Redesigning a nanobody against a Burkholderia multivorans transcriptional regulator

The target, a transcriptional regulator from Burkholderia multivorans: MATKRSQKIPPPQRVEGIVFHVALHFDRWVEVIGVPFEHRGRTWAIHRSTLSDPHTPALYSVSDVETGRSLGHIMEPSIDGARTTAIQIIDRATPEQWTEFFRVAKPRARARTASA

The starting nanobody, numbered sequentially along its chain: EVQLVESGGGLVQTGGSLRLSCTASGSDIRFLSMGWYRQVPGTQYELVAGIISRGILFYEDSVKGRFTISRDNAKNTLYLQMNSLKPEDTGMYYCAGATPTSLFDSWGQGTQVTVSS

The predicted pose of the binder on its target:
């Protein structure tokens, strides 16, 4: 049995970012930048949670880029964790839930791709 | 699917205490990822305190040491004990949550906290 050791910080990885608006509760919106991914015919983005305290450990949420609607109550400490959780949620959605998730959203006109 | 109802807000003097409650129905609170959020009108809301992933607790820096989040599983209720209240804590406080696999989250109606000088 191997002794656990401190993990080394992995080398930096370049990712493409997307700038879009997240729909907040009460018909409010906030601009964010996120790491996009495609799943089940939608573009999603992993972004810092809209809780913007620089002294709090980073938490990540996942939102649909077109509508800005956030998936469930995802608050994961890593980007990969947020993506994995989002895929599980998306894969479990019934057709009825899927239709409802997108039915009432007010799509943002468009997202801007951040320069890499 | 999950319904959340907050209570316990009110008017209190600086230095006072309040206890907020959030009673869940439609799901067992043990399976929810939940948090308390606050908003001053015209601003973004912020997470004040949360219970996420297997009971991990979160506190915003400005409330650490003053606020305590807890659950009573038998009453299916989330609490926020707020001590040493300051005027800056004034706002509408919301309880929100979802199961970890839920496509939707749920939010309560909010409860007003007003801290006077």
């Amino acid at each position: 049995m191997a002794t656990k050791r401190s993990q080394k910080i992995p080398p930096p990885q370049r990712v493409e970012g997307i700038v879009f608006h997240v729909a907040l509760h009460f018909d409010r919106w906030v601009e964010v930048i996120g790491v996009p991914f495609e799943h089940r015919g939608r573009t999603w983005a992993i972004h810092r949670s809209t809780l913007s305290d620089p002294h709090t450990p980073a938490l990540y949420s996942v939102s649909d880029v077109e509508t800005g609607r956030s998936l469930g109550h995802i608050m994961e400490p890593s980007i990969d964790g947020a993506r994995t959780t989002a895929i599980q949620i998306i894969d479990r959605a019934t057709p009825e839930q899927w239709t409802e998730f997108f039915r009432v959203a007010k799509p943002r006109a468009r997202a801007r791709t951040a320069s890499a | 699917e999950v319904q959340l109802v907050e209570s316990g807000g009110g008017l209190v003097q600086t230095g006072g205490s309040l206890r907020l409650s959030c009673t869940a129905s439609g799901s067992d609170i043990r399976f929810l990822s939940m948090g308390w959020y606050r908003q001053v009108p015209g601003t973004q809301y912020e997470l004040v305190a949360g219970i996420i992933s297997r009971g991990i607790l979160f506190y915003e820096d400005s409330v650490k040491g003053r606020f305590t989040i807890s659950r009573d599983n038998a009453k299916n209720t989330l609490y926020l004990q707020m001590n040493s209240l300051k005027p800056e804590d004034t706002g509408m406080y919301y309880c929100a949550g979802a199961t970890p696999t839920s496509l939707f989250d749920s939010w309560g109606q909010g409860t007003q906290v007003t801290v006077s000088s």

All structures and outcomes here are computed predictions, and none has been tested in the laboratory.

Round 1. The nanobody received leucine in place of Ser33, threonine in place of Ala96 and asparagine in place of Asp105. Ser33 had made a backbone hydrogen bond to the target's His73, which Ala96 grazed, while Asp105 lay against neighboring Gly72. Predicted affinity decreased sharply. No reliable bound arrangement emerged, so the responsible replacement could not be identified.

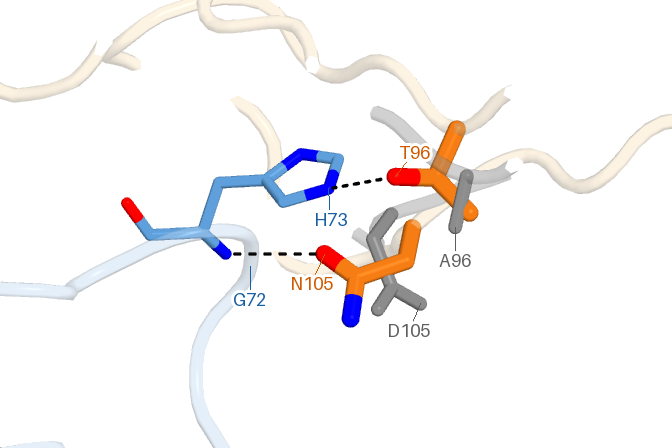
Asn105 and Thr96 near the target's Gly72 and His73, with old side chains gray, new ones orange and target residues blue. These views use one predicted model apiece and draw its polar contacts as dashes; some don't hold up in repeat predictions, and the text doesn't count them.

Round 2. The starting design next took tyrosine in place of Phe58 and valine in place of Leu103. Phe58, in the CDR2 loop, had rested on the target's Pro57 and Leu59. Leu103, in CDR3, had nestled among the target's Ile89, Ala93, Gln97 and Phe101, its backbone hydrogen-bonded to that of Gly72. The pair was predicted to weaken binding greatly, and the nanobody's position became uncertain. Valine may be too short for this largely hydrophobic pocket.

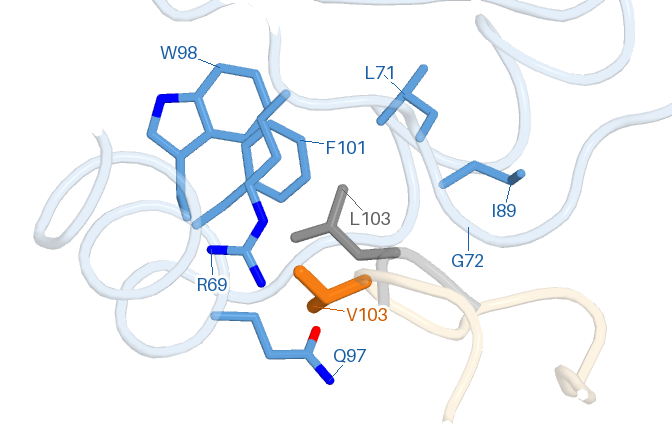
Valine in place of Leu103, overlaid on the earlier pose near the target's Leu71, Ile89 and Phe101.

Round 3. This variant had alanine in place of Phe58, tyrosine in place of Phe104 and leucine in place of Asp105. Phe104 had packed against the target's Arg69, Gln97, Glu100 and Phe101, Phe58 against Pro57 and Leu59, and Asp105 against Gly72. The combination was computed to be unfavorable and gave no trustworthy complex. Losing the ring at 58 could have cost hydrophobic contact, though that was not isolated.

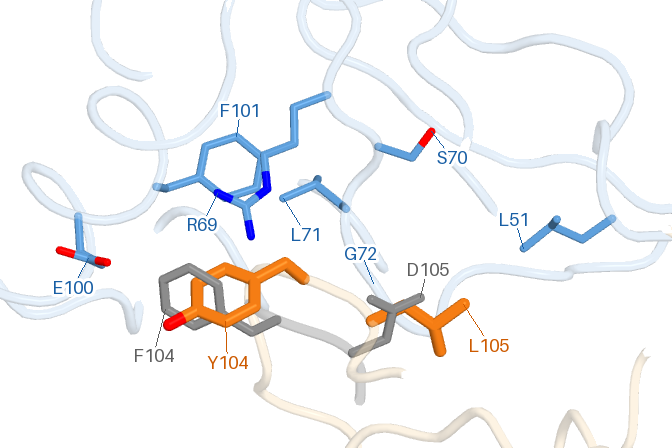
Tyr104 and Leu105 with the target's Arg69, Gly72, Glu100 and Phe101.

Round 4. Aspartate in place of Ser53, which had brushed the target's Glu76, accompanied tyrosine in place of Phe104, the ring beside the target's Arg69 and Phe101. Predicted affinity decreased steeply, with no dependable binding geometry. The aspartate may have repelled Glu76, or the tyrosine's hydroxyl may have fitted poorly.

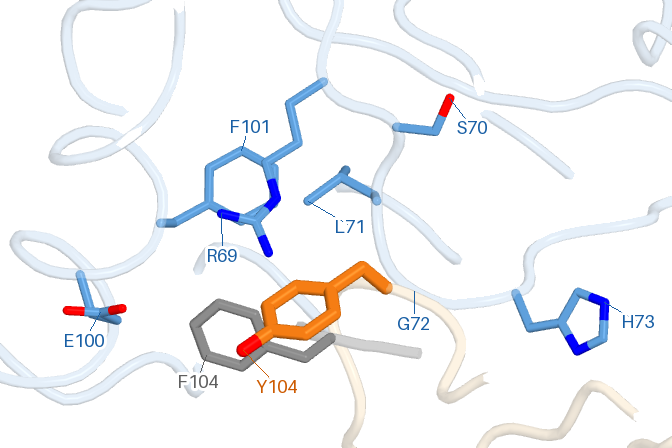
Tyrosine in place of Phe104, superimposed on the earlier pose by the target's Arg69, Glu100 and Phe101.

Round 5. CDR3 took leucine in place of Ala96, lysine in place of Phe104 and alanine in place of Asp105. The old residues had met the target at His73, the patch around Phe101, and Gly72, respectively. These replacements were predicted to impair binding, and the placement was unreliable. Lysine could in principle pair with the target's Glu100, but it lacks a flat face for packing and brings positive charge near Arg69.

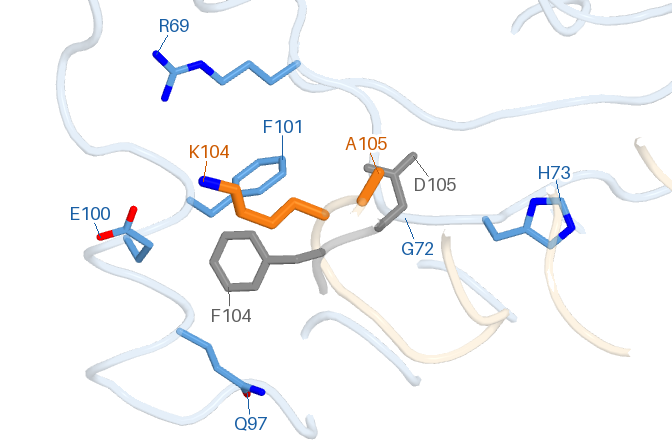
Lys104 and Ala105 near the target's Arg69, Gly72, Glu100 and Phe101.

Round 6. The replacements were leucine in place of Phe58, threonine in place of Pro100 and valine in place of Leu103. Phe58 had covered the target's Pro57 and Leu59, Pro100 had skimmed Thr85 and Ile89, and Leu103 had occupied the pocket by Ala93. The result was computed to be highly unfavorable, with no convincing docked structure. Sharing Val103 with round 2, it added to the suspicion that the pocket needs a longer side chain.

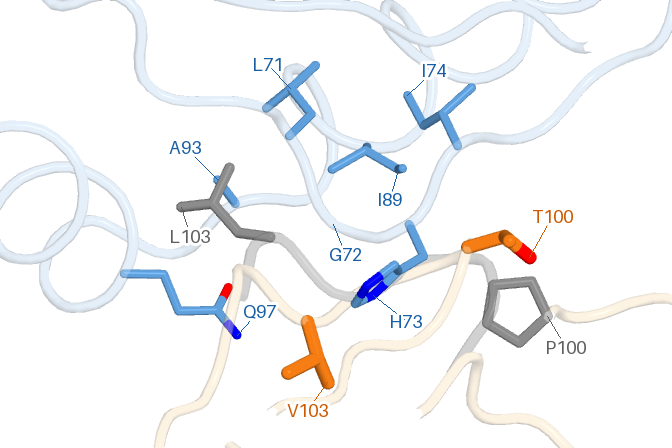
Val103 and Thr100 with the target's Leu71, Gly72, Ile89 and Ala93.

Round 7. Alanine in place of Gly97, which had lightly touched the target's His73, came with valine in place of Thr101, which had leaned on the target's Arg92. Binding was predicted to weaken substantially, and the complex could not be modelled with confidence. Valine offers arginine no polar partner, and alanine may have restricted the loop, but either explanation is conjecture.

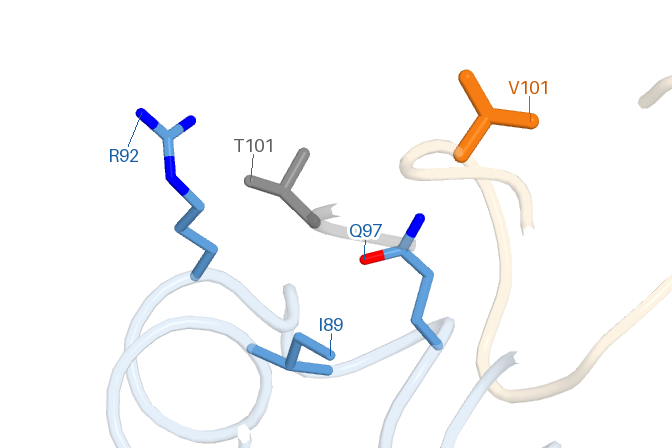
Valine in place of Thr101, laid over the earlier pose beside the target's Ile89, Arg92 and Gln97.

Round 8. Still unchanged, the starting design received asparagine in place of Ser33 and leucine in place of Pro100. Ser33, in CDR1, had hydrogen-bonded to the target's His73, and Pro100 had only grazed Thr85 and Ile89. Predicted affinity increased, making this the best design so far. Asn33 packed on His73 and hydrogen-bonded to its backbone, while Leu100 remained peripheral. The fuller contact with His73 is a plausible cause, although removing proline could also have relaxed CDR3.

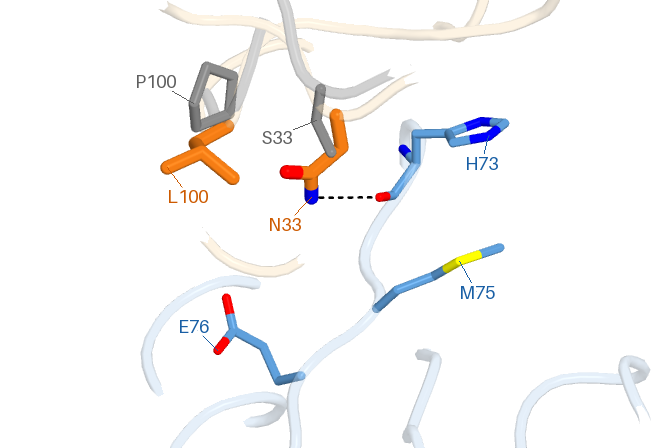
Asn33 and Leu100, shown with the target's His73, Met75 and Glu76.

Round 9. Onto that design went tyrosine in place of Phe58, aspartate in place of Thr101 and proline in place of Asp105. The old residues had packed on the target's Thr56, Arg92 and Gly72, respectively. The set was predicted to impair binding severely and left the binding mode unresolved. Aspartate should complement Arg92, so the extra hydroxyl at 58 or a stiffened backbone at 105 seemed likelier culprits.

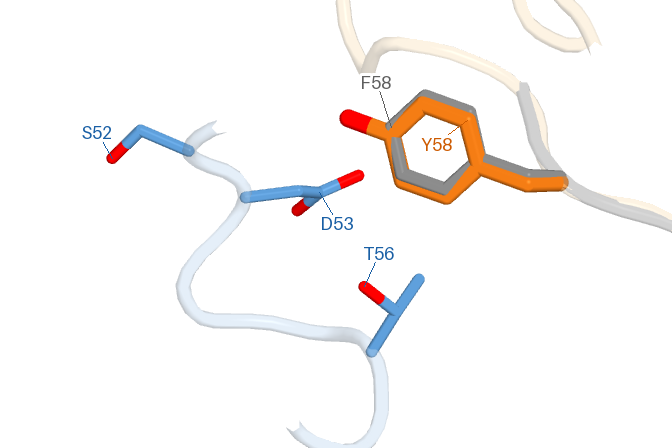
Tyrosine in place of Phe58, overlaid on the earlier pose near the target's Ser52, Asp53 and Thr56.

Round 10. This round tried isoleucine in place of Ala98 and serine in place of Leu100. Ala98 had sat against the target's Gly72 and His73, with Leu100 at the fringe of Thr85 and Ile89. Predicted affinity decreased a great deal, and no credible complex formed. Isoleucine may have been too bulky so close to the target's loop, or the leucine may have mattered more than its light contact suggested.

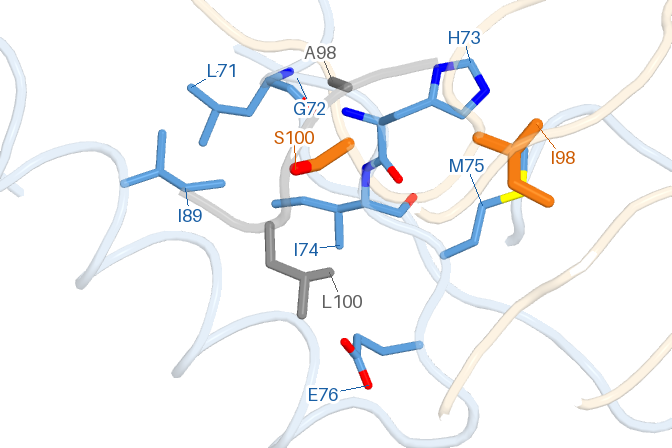
Ser100 and Ile98, superimposed on the earlier pose with the target's Gly72, His73 and Ile89.

Round 11. Phenylalanine in place of Tyr59, which had just reached the target's Asp53, was paired with arginine in place of Phe104, which had lain among the target's Arg69, Gln97, Glu100 and Phe101. This was computed to be strongly unfavorable, with the nanobody's placement in doubt. As with lysine, a positive charge seemed a poor substitute for the ring, despite Glu100 nearby.

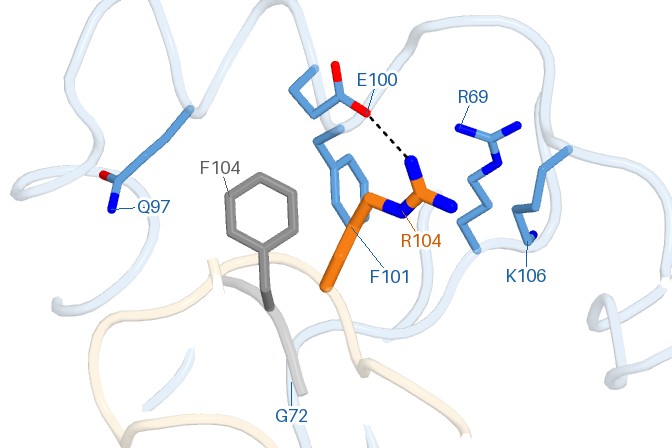
Arginine in place of Phe104, near the target's Arg69, Glu100, Phe101 and Lys106.

Round 12. The nanobody took valine in place of Thr101, its contact with the target's Arg92, and leucine in place of Phe104, its contact with the patch around Phe101. The pair was predicted to weaken binding greatly and produced no reliable pose. Hydrophobicity alone may not suffice at 104, but Val101 had also featured in an earlier loss.

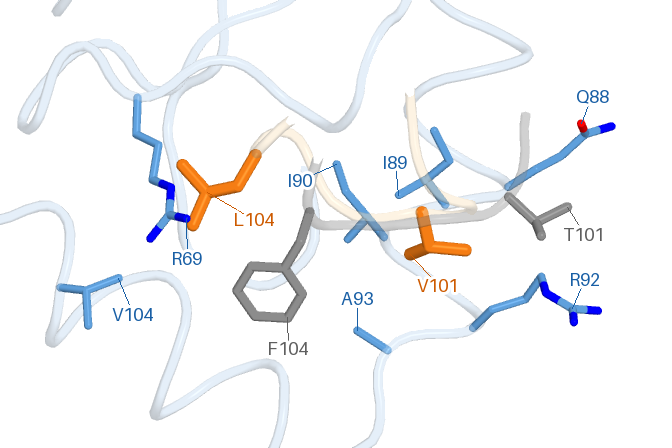
Leu104 and Val101, laid over the earlier pose with the target's Arg69, Ile89 and Arg92.

Round 13. Next came arginine in place of Tyr59 and methionine in place of Leu103. Tyr59 had brushed the target's Asp53, and Leu103 had filled the pocket of Leu71, Ile89, Ala93, Gln97 and Phe101. The replacements were predicted to improve binding and were carried forward. Met103 kept those contacts and the backbone bond to Gly72, and also reached the target's Trp98. Arg59 found no lasting partner, but the nanobody's Asp61 no longer sat close to the like-charged Asp53. Deeper pocket filling and reduced repulsion may both have helped.

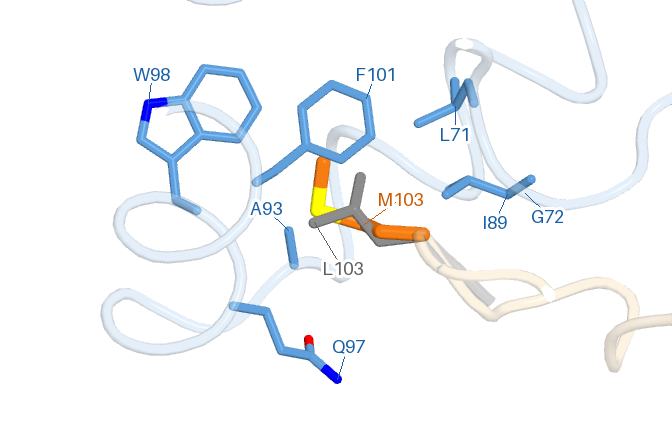
Methionine in place of Leu103, among the target's Leu71, Ile89, Ala93, Trp98 and Phe101.

Round 14. The best design so far received asparagine in place of Thr101, which had packed on the target's Arg92, and methionine in place of Ser102, which had skimmed Gly72 and Ile89. Predicted affinity decreased sharply. The new residues touched the same partners as the old, so the contacts did not explain the loss.

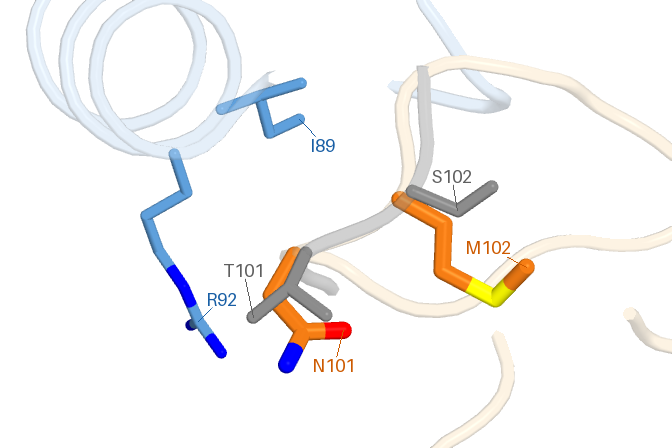
Asn101 and Met102 beside the target's Ile89 and Arg92.

Round 15. This variant combined serine in place of Arg30, tyrosine in place of Asn33 and aspartate in place of Thr101. Arg30 had no consistent partner, Asn33 had hydrogen-bonded to and packed on the target's His73, and Thr101 had rested on Arg92. The trio was predicted to strengthen binding and became the best design so far. Tyr33 gave up the hydrogen bond but spanned His73 and Met75, while Asp101 formed a salt bridge with Arg92 and a backbone hydrogen bond to Gln97. The nanobody also shifted: Arg59 paired with the target's Asp53, Ile52 met Pro77, Leu47 moved from Leu51 to Thr56, and Tyr45 lost its packing on Leu24 and its bond to His25. Charge pairing and broader aromatic contact probably helped, though no replacement could be credited alone.

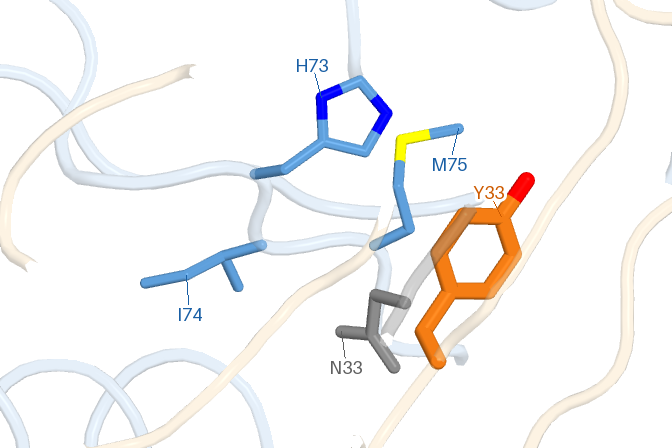
Tyrosine in place of Asn33, with the target's His73, Ile74 and Met75.

Round 16. The replacements were tyrosine in place of Arg54, glycine in place of Leu57 and threonine in place of Ala98. Arg54 had grazed the target's Pro77, Leu57 had packed on its Pro57 and Leu59, and Ala98 on His73. Predicted affinity was essentially unchanged, and the variant was not kept. Thr98 hydrogen-bonded to the His73 backbone and added contact with Ile74, and Phe58 reached Leu59. However, Tyr54 and Gly57 made no steady contact, Arg59 lost its salt bridge, and the nanobody's Glu60 approached the like-charged Asp53. Gains and losses may have cancelled.

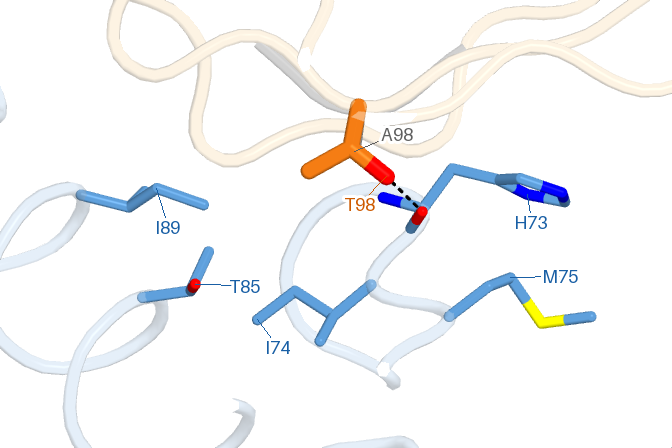
Threonine in place of Ala98, near the target's His73, Ile74 and Met75.

Round 17. CDR3 took threonine in place of Asp101, arginine in place of Ser102 and proline in place of Asp105. Asp101 had paired with the target's Arg92, Ser102 had lightly touched Gly72, Ile89 and Gln97, and Asp105 had packed on Gly72 and His73, hydrogen-bonding to the latter. The changes were predicted to impair binding severely. The salt bridge and the His73 bond disappeared, Arg102 gained nothing, and Leu47 and Phe104 lost contact with the target's Thr56 and Gln97, respectively. The missing polar interactions were a likely cause.

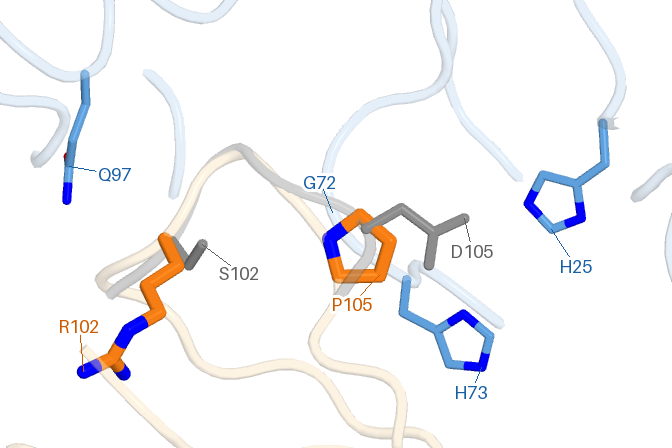
Pro105 and Arg102 with the target's His25, Gly72, His73 and Gln97.

Round 18. This design had tyrosine in place of Phe58, glycine in place of Ala98 and tryptophan in place of Phe104. Phe58 had brushed the target's His55 and Pro57, Ala98 had packed on His73, and Phe104 had held its patch from Arg69 to Phe101. The outcome was computed to be highly unfavorable. Tyr58 only skimmed Asp53 and Thr56, Gly98 lost His73, and Trp104 lost Arg69. The nanobody's Tyr37, Leu47 and Ile52 also shed contacts, suggesting a generally looser fit.

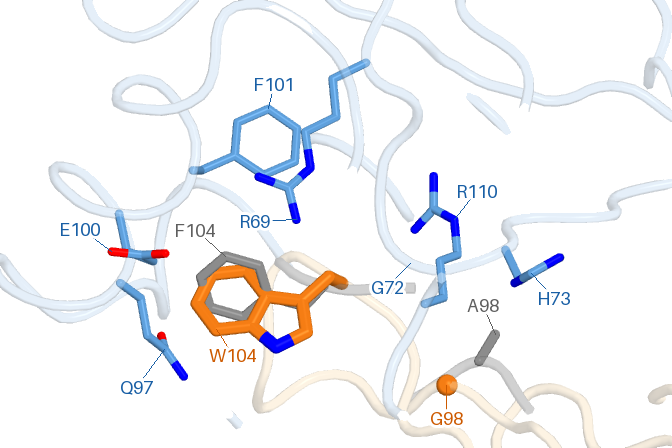
Trp104 and Gly98 near the target's Arg69, His73, Glu100 and Phe101.

The best design overall came from round 15. It carried Ser30, Tyr33, Arg59, Leu100, Asp101 and Met103, had a confidently modelled interface, and was predicted to bind far better than the start.

Its sequence: EVQLVESGGGLVQTGGSLRLSCTASGSDISFLYMGWYRQVPGTQYELVAGIISRGILFREDSVKGRFTISRDNAKNTLYLQMNSLKPEDTGMYYCAGATLDSMFDSWGQGTQVTVSS

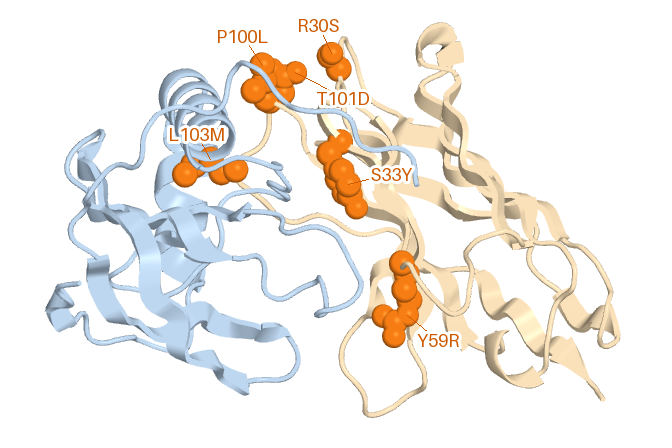
The final complex, with the target pale blue, the nanobody pale orange and side chains that differ from the start as orange spheres.

The predictions favor a binder that surrounds the target's His73 and fills the adjacent hydrophobic pocket. Around His73, they favor tyrosine at nanobody position 33, small residues at 96 and 98 (threonine was tolerated at 98), and the hydrogen-bonding Asp105, supported by framework Tyr37 and Trp107. The pocket appears to want a long, flexible hydrophobic residue at 103, such as methionine, with its backbone bonded to the target's Gly72, and phenylalanine at 104. At the edges, complementary charges are favored: Asp101 for the target's Arg92 and Arg59 for its Asp53.

The predictions discourage valine at 101 or 103, isoleucine or glycine at 98, acidic groups near the target's Asp53, and replacing Phe58, Phe104 or Asp105. Because every replacement was tested alongside others, these preferences remain inferences.